The binder covers a surface of loops, strands and neighbouring helices on a homologous-pairing protein 2 winged helix domain-containing protein from Agaricomycetes fungi. All structures and binding effects described here are computed predictions, with no laboratory measurement behind them.

Target sequence: MSTKPKQEAKVAVLKGQEAEDKVLEYVKKMNRPYGAVDVAANLKGAVPKTATQKILVALAEKGELTQKVYGKTTFFVYNQEKIDSLPPDKIADLKSELAKIEGENKALAAEVKSHSSELAKIKATPTDEEIDRQIADVQKAVW

Starting binder, a 70-residue minibinder: MSEELDKFKELLDKARSGEMSEEDIEEFIKFALEVFAKLDPDDPEDQEPQREVWQIFQQILDIIDAQQAS

Predicted complex (target, then binder):
Amino acid sequence: MSTKPKQEAKVAVLKGQEAEDKVLEYVKKMNRPYGAVDVAANLKGAVPKTATQKILVALAEKGELTQKVYGKTTFFVYNQEKIDSLPPDKIADLKSELAKIEGENKALAAEVKSHSSELAKIKATPTDEEIDRQIADVQKAVW
Amino acid sequence: MSEELDKFKELLDKARSGEMSEEDIEEFIKFALEVFAKLDPDDPEDQEPQREVWQIFQQILDIIDAQQAS
């Protein structure tokens, strides 16, 4: 019994601006370094490998992506400077979540400090001499 | 993924010592791209590992870039 691999239906090839938009959108969404071959493979043939490379270089020249070359190795990543400009409502949401987490961490730290102080008080059990002195002080105060 | 993170930490130490050759840098980049390819940003289990890998990767690159700029 032979099994044939099931060939998936081909994705329509994108051209021009549609191809450029697809490549940029994908790299932006993933927000991690890519080689051109990896981008083309993940787009499943929607943009051919040679076109993908040209688009990545063009996007990097426009400042939409960052291209880095180290000897024979090249990668592309979404321009991280553009990420720093989040919409104001998203920034407010993130600041609120950060403040909540920081408040929870601060409360936990205070709780730990409180437990540590309570444990220290328990360990500082009065000696018999200290107890006797306290009794004497109470007796004087009654009188 | 802990083995990959340990490798990144070794490479960070190597970069800080100035011991990375051009060949080491190329191999580092290829390794890093392979590690990123294993991570799915839509998978909640991969989100924290991806951030850790990205942070170390950026630190190593900053060191390499500074050394090449001199």
């Amino acid at each position: 019994m032979s099994t044939k691999p099931k060939q998936e239906a081909k994705v329509a090839v994108l051209k021009g601006q549609e191809a450029e938009d697809k490549v940029l959108e994908y790299v932006k969404k993933m927000n991690r370094p890519y080689g051109a071959v990896d981008v083309a493979a993940n787009l499943k043939g929607a943009v051919p490998k040679t076109a993908t490379q040209k688009i990545l270089v063009a996007l990097a020249e426009k400042g939409e992506l960052t291209q880095k070359v180290y000897g024979k190795t090249t990668f592309f990543v979404y321009n991280q400077e553009k990420i720093d400009s989040l919409p104001p409502d998203k920034i407010a949401d993130l600041k609120s979540e950060l403040a909540k987490i920081e408040g929870e961490n601060k409360a936990l730290a205070a709780e730990v400090k409180s437990h540590s102080s309570e444990l220290a008080k328990i360990k500082a059990t009065p000696t018999d001499e200290e107890i006797d002195r306290q009794i004497a002080d109470v007796q004087k105060a009654v009188w | 993924m802990s083995e990959e993170l340990d490798k990144f930490k070794e490479l960070l130490d190597k970069a800080r010592s100035g011991e990375m050759s051009e060949e080491d840098i190329e191999e580092f980049i290829k390794f890093a791209l392979e590690v990123f390819a294993k991570l799915d940003p839509d998978d909640p289990e991969d989100q924290e590992p991806q951030r850790e890998v990205w942070q170390i990767f950026q630190q190593i690159l900053d060191i390499i870039d500074a050394q090449q700029a001199s």

Helix 2 of the binder (I25, I29, L33, F36) and helix 3 (W54, F57, L61, I64) lie against a patch formed largely by target P33, Y70 and F75. In the binder's connecting loop, P41 meets target M30 and D42 pairs with target K29. Each variant makes replacements in the working design, the best binder so far, and is compared with it.

The first variant combines L33→V, Q50→M and L61→F, and its predicted affinity is greatly diminished. No reliable bound arrangement emerges. Binder L33 had rested on target P33, Y34 and F75, and L61 on target Y70 and F75, while Q50, in helix 3, only grazed the target. Valine may fall short or phenylalanine may crowd the patch, but the effects cannot be separated.

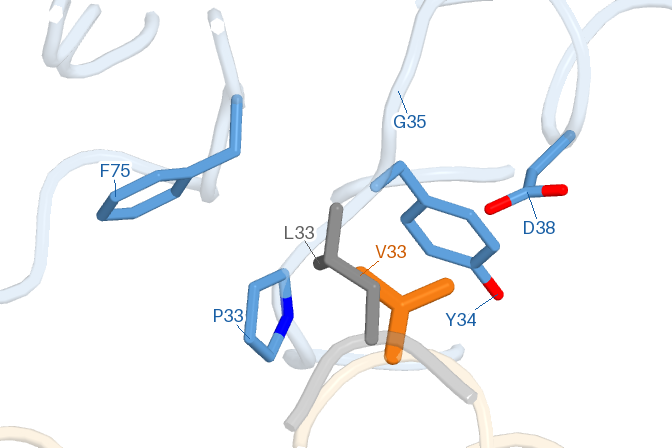
L33→V near target P33, Y34 and F75, with the old side chain in gray, the new one in orange and target residues in blue. In every panel, a dashed line is a polar contact in that particular model; the text goes by what most predictions agree on, which may be fewer bonds.

According to the structural model, R51→A, W54→M and L61→I together increase binding. Position 51, in helix 3, has no lasting contact before or after. Methionine at 54 keeps target Q80 but gives up P33 and V77, and isoleucine at 61 still meets target Y70 and F75. The contacts do not explain the gain, and all three replacements enter the working design.

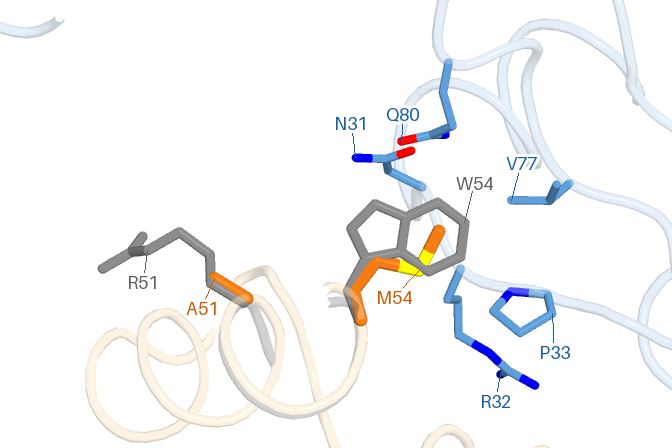
W54→M and R51→A near target R32, P33, V77 and Q80, with the old binder laid onto the new pose.

With I29→Q, I61→K and D65→Y, affinity probably sinks far below that of the working design. The model cannot place this binder with confidence. Both isoleucines had covered target Y70 and F75, rings that are poor partners for an amide or a charged amine. Tyrosine also removes the carboxylate with which D65, in helix 3, held target K68 and Y70.

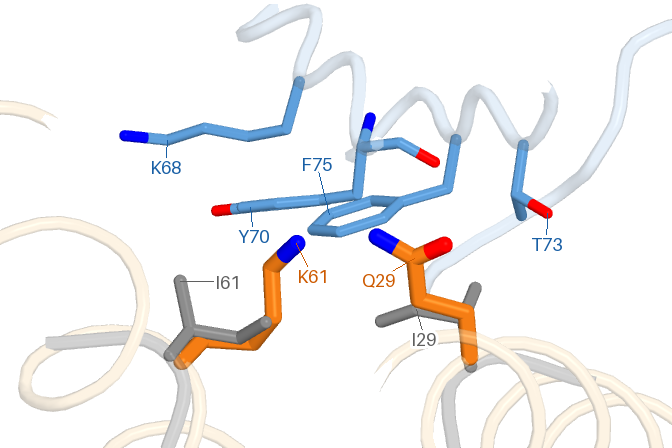
I29→Q and I61→K near target K68, Y70, T73 and F75, with the variant laid onto the earlier design's pose.

Once P41→I is introduced, the predicted interaction remains about the same. Isoleucine keeps the loop's contact with target M30 and also reaches K29. The extra contact brings no evident benefit, and proline stays.

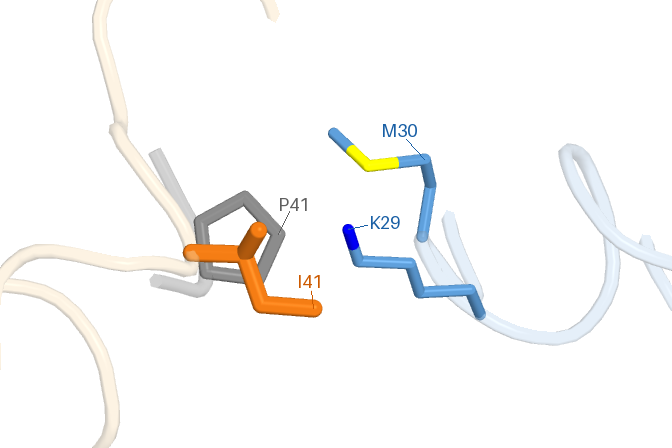
P41→I beside target K29 and M30.

For F36→L, computed affinity falls. Leucine still lies against target R32 and P33, its backbone forms a hydrogen bond to R32, and binder M54 now touches both residues. The loss despite these additions suggests that a flat aromatic ring suits the arginine and proline better than a branched chain does.

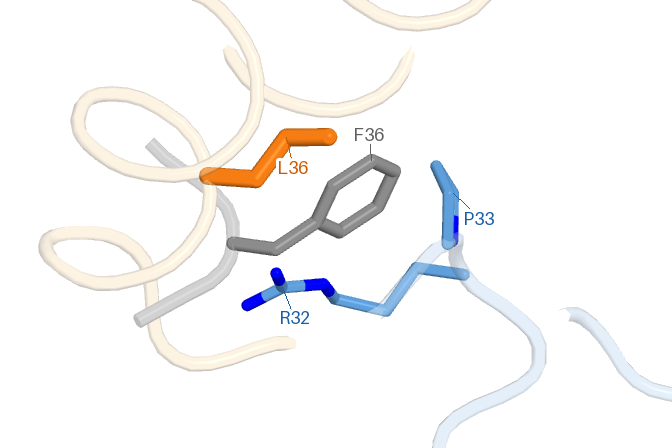
F36→L beside target R32 and P33.

In the model, F36→Y with D65→N sharply decreases binding. No dependable pose is found. Tyrosine adds a hydroxyl to the ring that lay on target R32 and P33, while asparagine lacks the charge for a salt bridge to target K68. Either small change could be responsible.

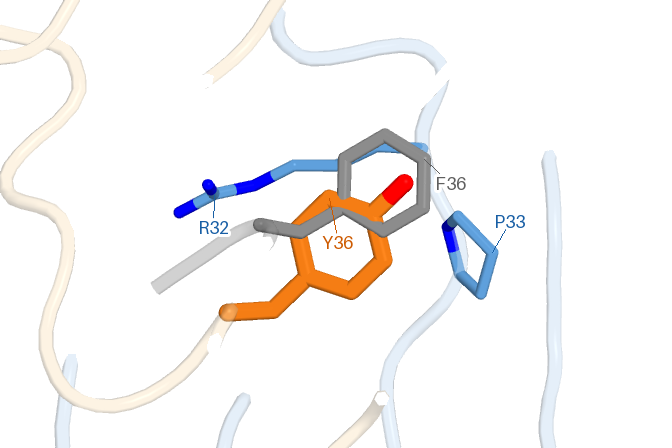
F36→Y beside target R32 and P33.

The L33→M variant's affinity probably rises above that of the working design. Leucine at this stage touches target P33 and Y34, and methionine extends to F75 as well. Binder Q50 also gains a hydrogen bond to the backbone of target N31. A longer, more flexible nonpolar chain seems to fit among these rings, and M33 is carried forward.

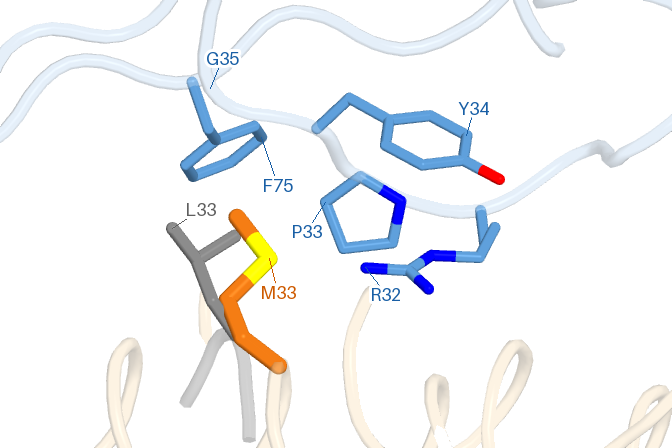
L33→M among target P33, Y34 and F75.

Once E26→M and Q68→H are introduced, the modelled interaction weakens. In helix 2, E26 had accepted a hydrogen bond from the backbone of target K72, whereas methionine simply leans on T73. Near the end of helix 3, histidine loses glutamine's faint contact with target Y70. The lost hydrogen bond is a plausible cause, though it is not tested alone.

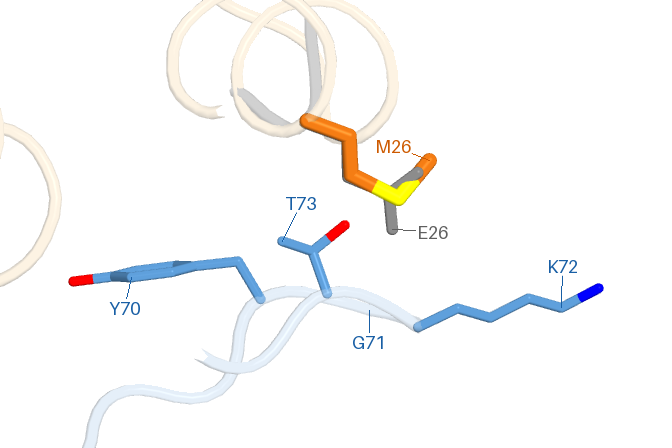
E26→M near target G71, K72 and T73.

F36→H leaves predicted affinity diminished. Histidine touches target R32 and P33 just as phenylalanine does, but its ring is smaller and more polar. Taken with the leucine result, this suggests that the site prefers a side chain that is both aromatic and nonpolar.

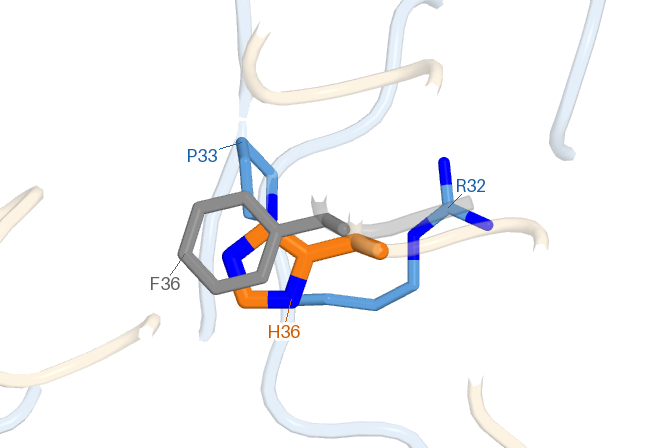
F36→H beside target R32 and P33.

According to the model, E22→R with P41→A decreases binding. In helix 2, E22 had nestled against target G71 and hydrogen-bonded to its backbone, but arginine only brushes it. Alanine still touches target M30, and binder E26 gains a hydrogen bond to target T73. The charge reversal or the smaller loop residue may account for the loss.

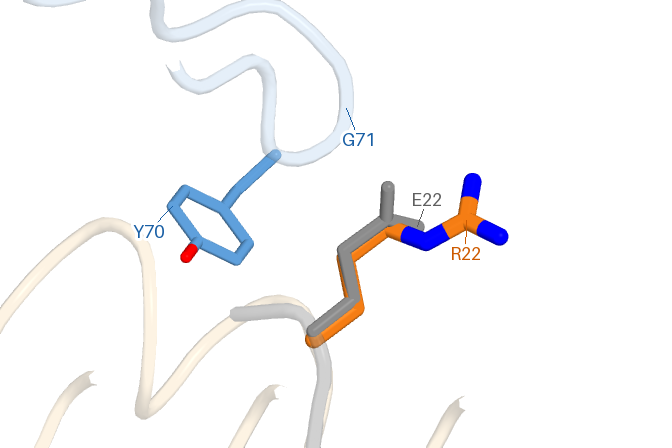
E22→R near target Y70 and G71.

With P41→L and Q68→L, affinity probably stays level. Leucine at 41 takes over the contact with target M30, and leucine at 68 settles against target Y70, but binder D42 loses its salt bridge to target K29. Gains and losses may cancel, and neither replacement is kept.

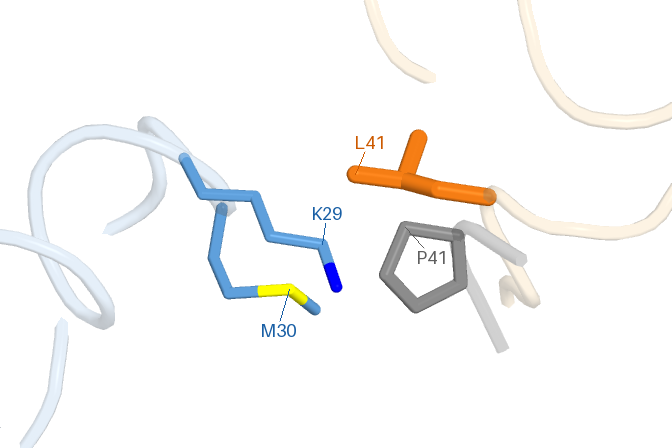
P41→L beside target K29 and M30.

Once E27→D is introduced, the computed interaction is essentially unaltered. This helix 2 position has no lasting contact with the target in either form, and the shorter side chain keeps its charge. The working design retains glutamate.

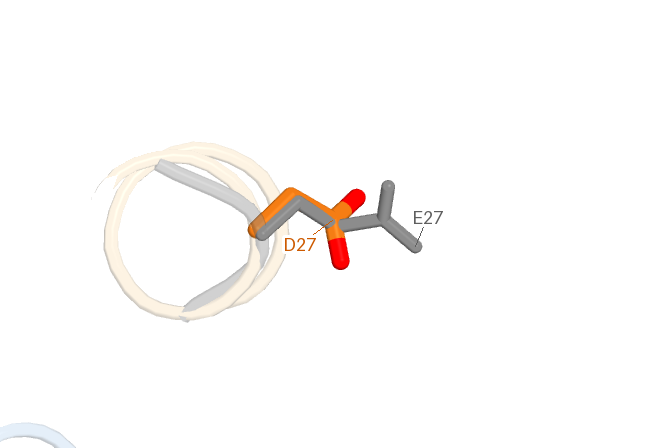
E27→D, with no target residue close enough to be drawn.

For F57→H with I61→V, predicted affinity drops steeply. Histidine remains on target P33 and F75, but valine leaves Y70 and F75 for K68. Binder E22 lets go of target G71, and M33 of target P33, although binder F36 and Q68 gain contacts. A more polar ring and a shorter chain together appear to unsettle the centre of the interface.

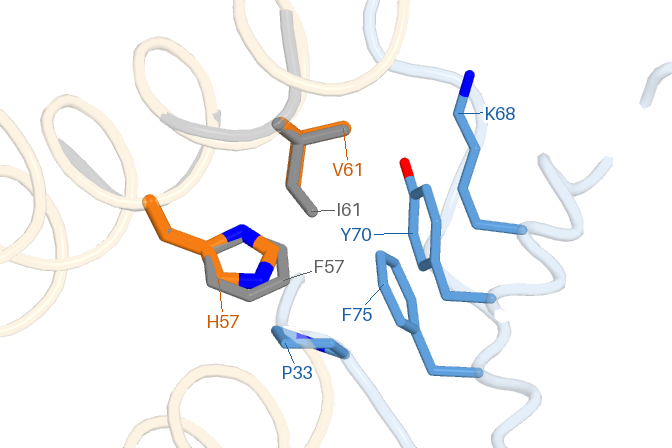
I61→V and F57→H near target P33, K68, Y70 and F75, with the old binder laid onto the new pose.

The model indicates that M54→W with D62→Q reduces binding. Tryptophan recovers its contacts with target P33 and V77 while keeping Q80. Glutamine at 62, in helix 3, skims target E102 and N105, where aspartate had no steady partner. Broader contact again fails to accompany a better prediction, though the second replacement prevents a firm verdict on tryptophan.

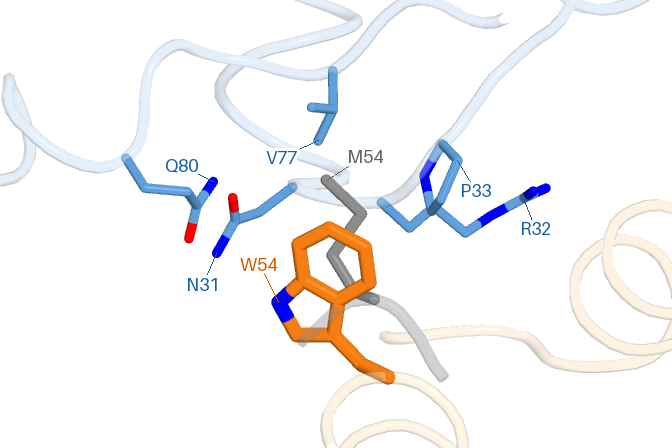
M54→W near target P33, V77 and Q80.

With E48→I and Q50→H, affinity probably exceeds that of the working design. Both lie early in helix 3. Glutamate had no steady partner, whereas isoleucine reaches target L94. Histidine preserves glutamine's hydrogen bonds to the backbone of target M30 and N31 and also fits against N31. The new hydrophobic contact, the closer fit or both may help, and the pair joins the working design.

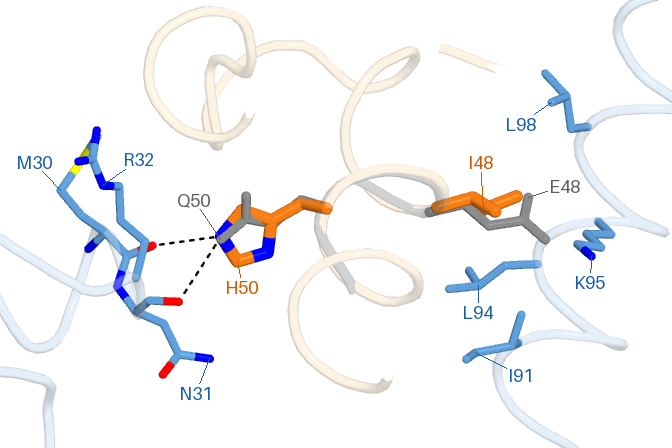
Q50→H and E48→I near target M30, N31 and L94, with the old binder laid onto the new pose.

Once P41→E, Q55→R and Q58→K are introduced, the interaction is expected to weaken. Glutamate abandons target M30, and binder D42 loses target K29, while binder D40 engages target M30 and R32. In helix 3, arginine loses a glancing contact with target I91, and lysine gains a hydrogen bond to target Q80. The new contacts may not compensate for those that a charged residue at 41 gives up.

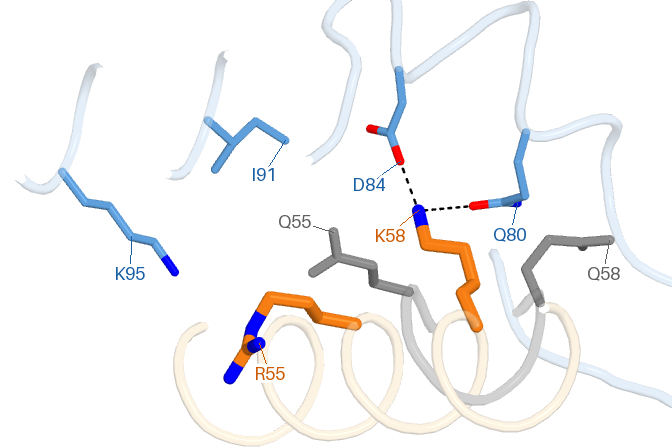
Q58→K and Q55→R near target Q80, D84, I91 and K95.

The combination of E22→K, F36→N and Q68→R greatly lowers predicted affinity. Lysine loses target G71, asparagine keeps target R32 but loses P33, and arginine only grazes target V69. A small polar residue in place of the phenyl ring fits the earlier losses at 36, although the charge reversal at 22 may contribute too.

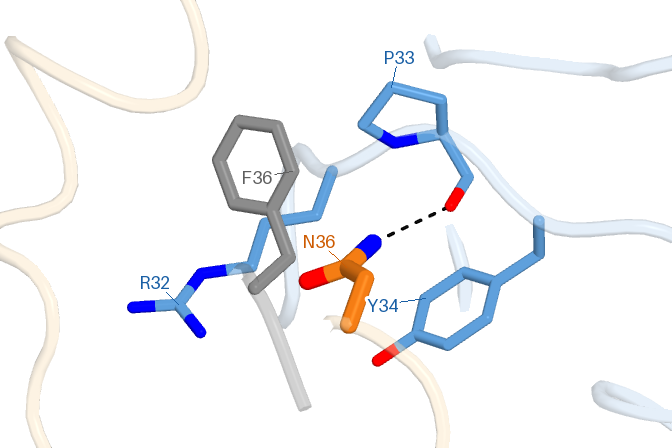
F36→N near target R32, P33 and Y34.

According to the model, Q55→N with I61→E decreases binding. Asparagine trades a faint contact with target I91 for packing against P88. Glutamate still touches target Y70 and F75, but placing a charge against these rings is probably costly. Binder E22 and E26 also lose their hydrogen bonds to the backbone of target G71 and K72.

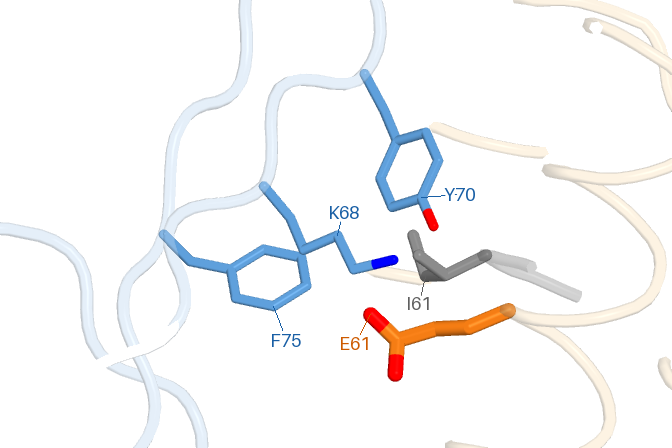
I61→E near target K68, Y70 and F75.

With Q68→R alone, affinity probably stays level with that of the working design. Arginine lies more fully against target Y70 than glutamine does, to no clear advantage, and is not kept. This result suggests that the earlier large loss with E22→K, F36→N and Q68→R came mainly from the other two replacements.

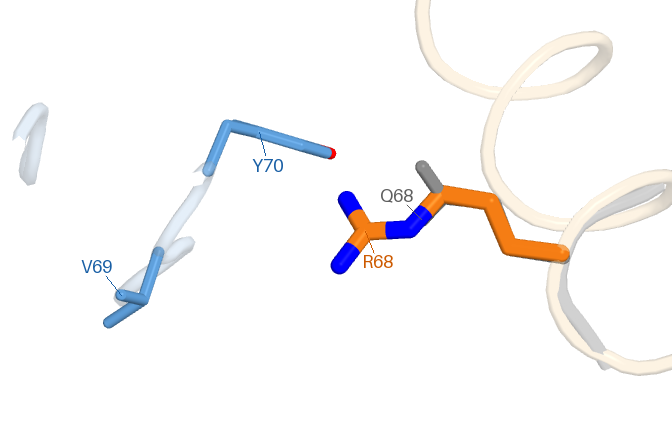
Q68→R beside target V69 and Y70.

The best design overall carries L33→M, E48→I, Q50→H, R51→A, W54→M and L61→I. It is predicted to bind far better than the starting binder, with a confidently modelled interface.

Final sequence: MSEELDKFKELLDKARSGEMSEEDIEEFIKFAMEVFAKLDPDDPEDQIPHAEVMQIFQQIIDIIDAQQAS

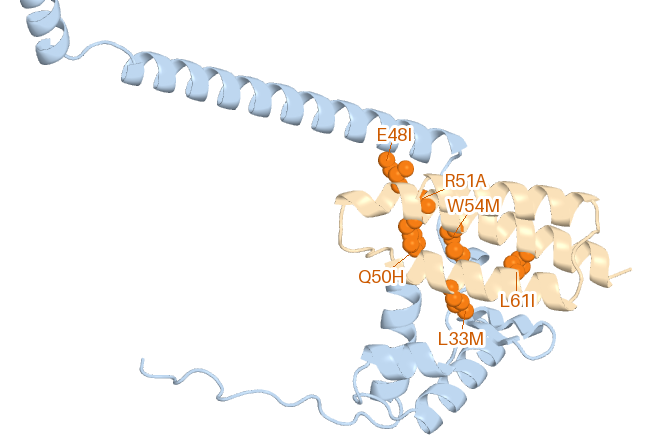
The whole final complex, with the target in pale blue, the binder in pale orange and side chains that differ from the start as orange spheres.

The predictions favor a nonpolar centre over target P33, Y34, Y70 and F75, supplied by binder I25, I29, M33, F36, F57, I61 and I64. The clearest preferences, each tested alone, are methionine over leucine at 33 and phenylalanine over leucine or histidine at 36. At 61, medium-sized leucine or isoleucine appears suitable, since variants with smaller, bulkier or charged residues all fare worse, though always alongside other replacements.

Around this centre, the predictions favor keeping acidic residues at binder positions 22 and 26 for the backbone of target G71 and K72, and at 65 for target K68 and Y70. Binder D42 and E52 complete the rim with salt bridges to target K29 and K95. The favored design also has a nonpolar residue at 41 for target M30, isoleucine at 48 for L94, histidine at 50 for the backbone of M30 and N31, and methionine at 54 for Q80. Binder positions 27 and 68 appear more forgiving. The changes to avoid, on these predictions, are adding polarity or charge to the centre, stripping acidic groups from the rim, and enlarging a side chain merely because it touches more of the target.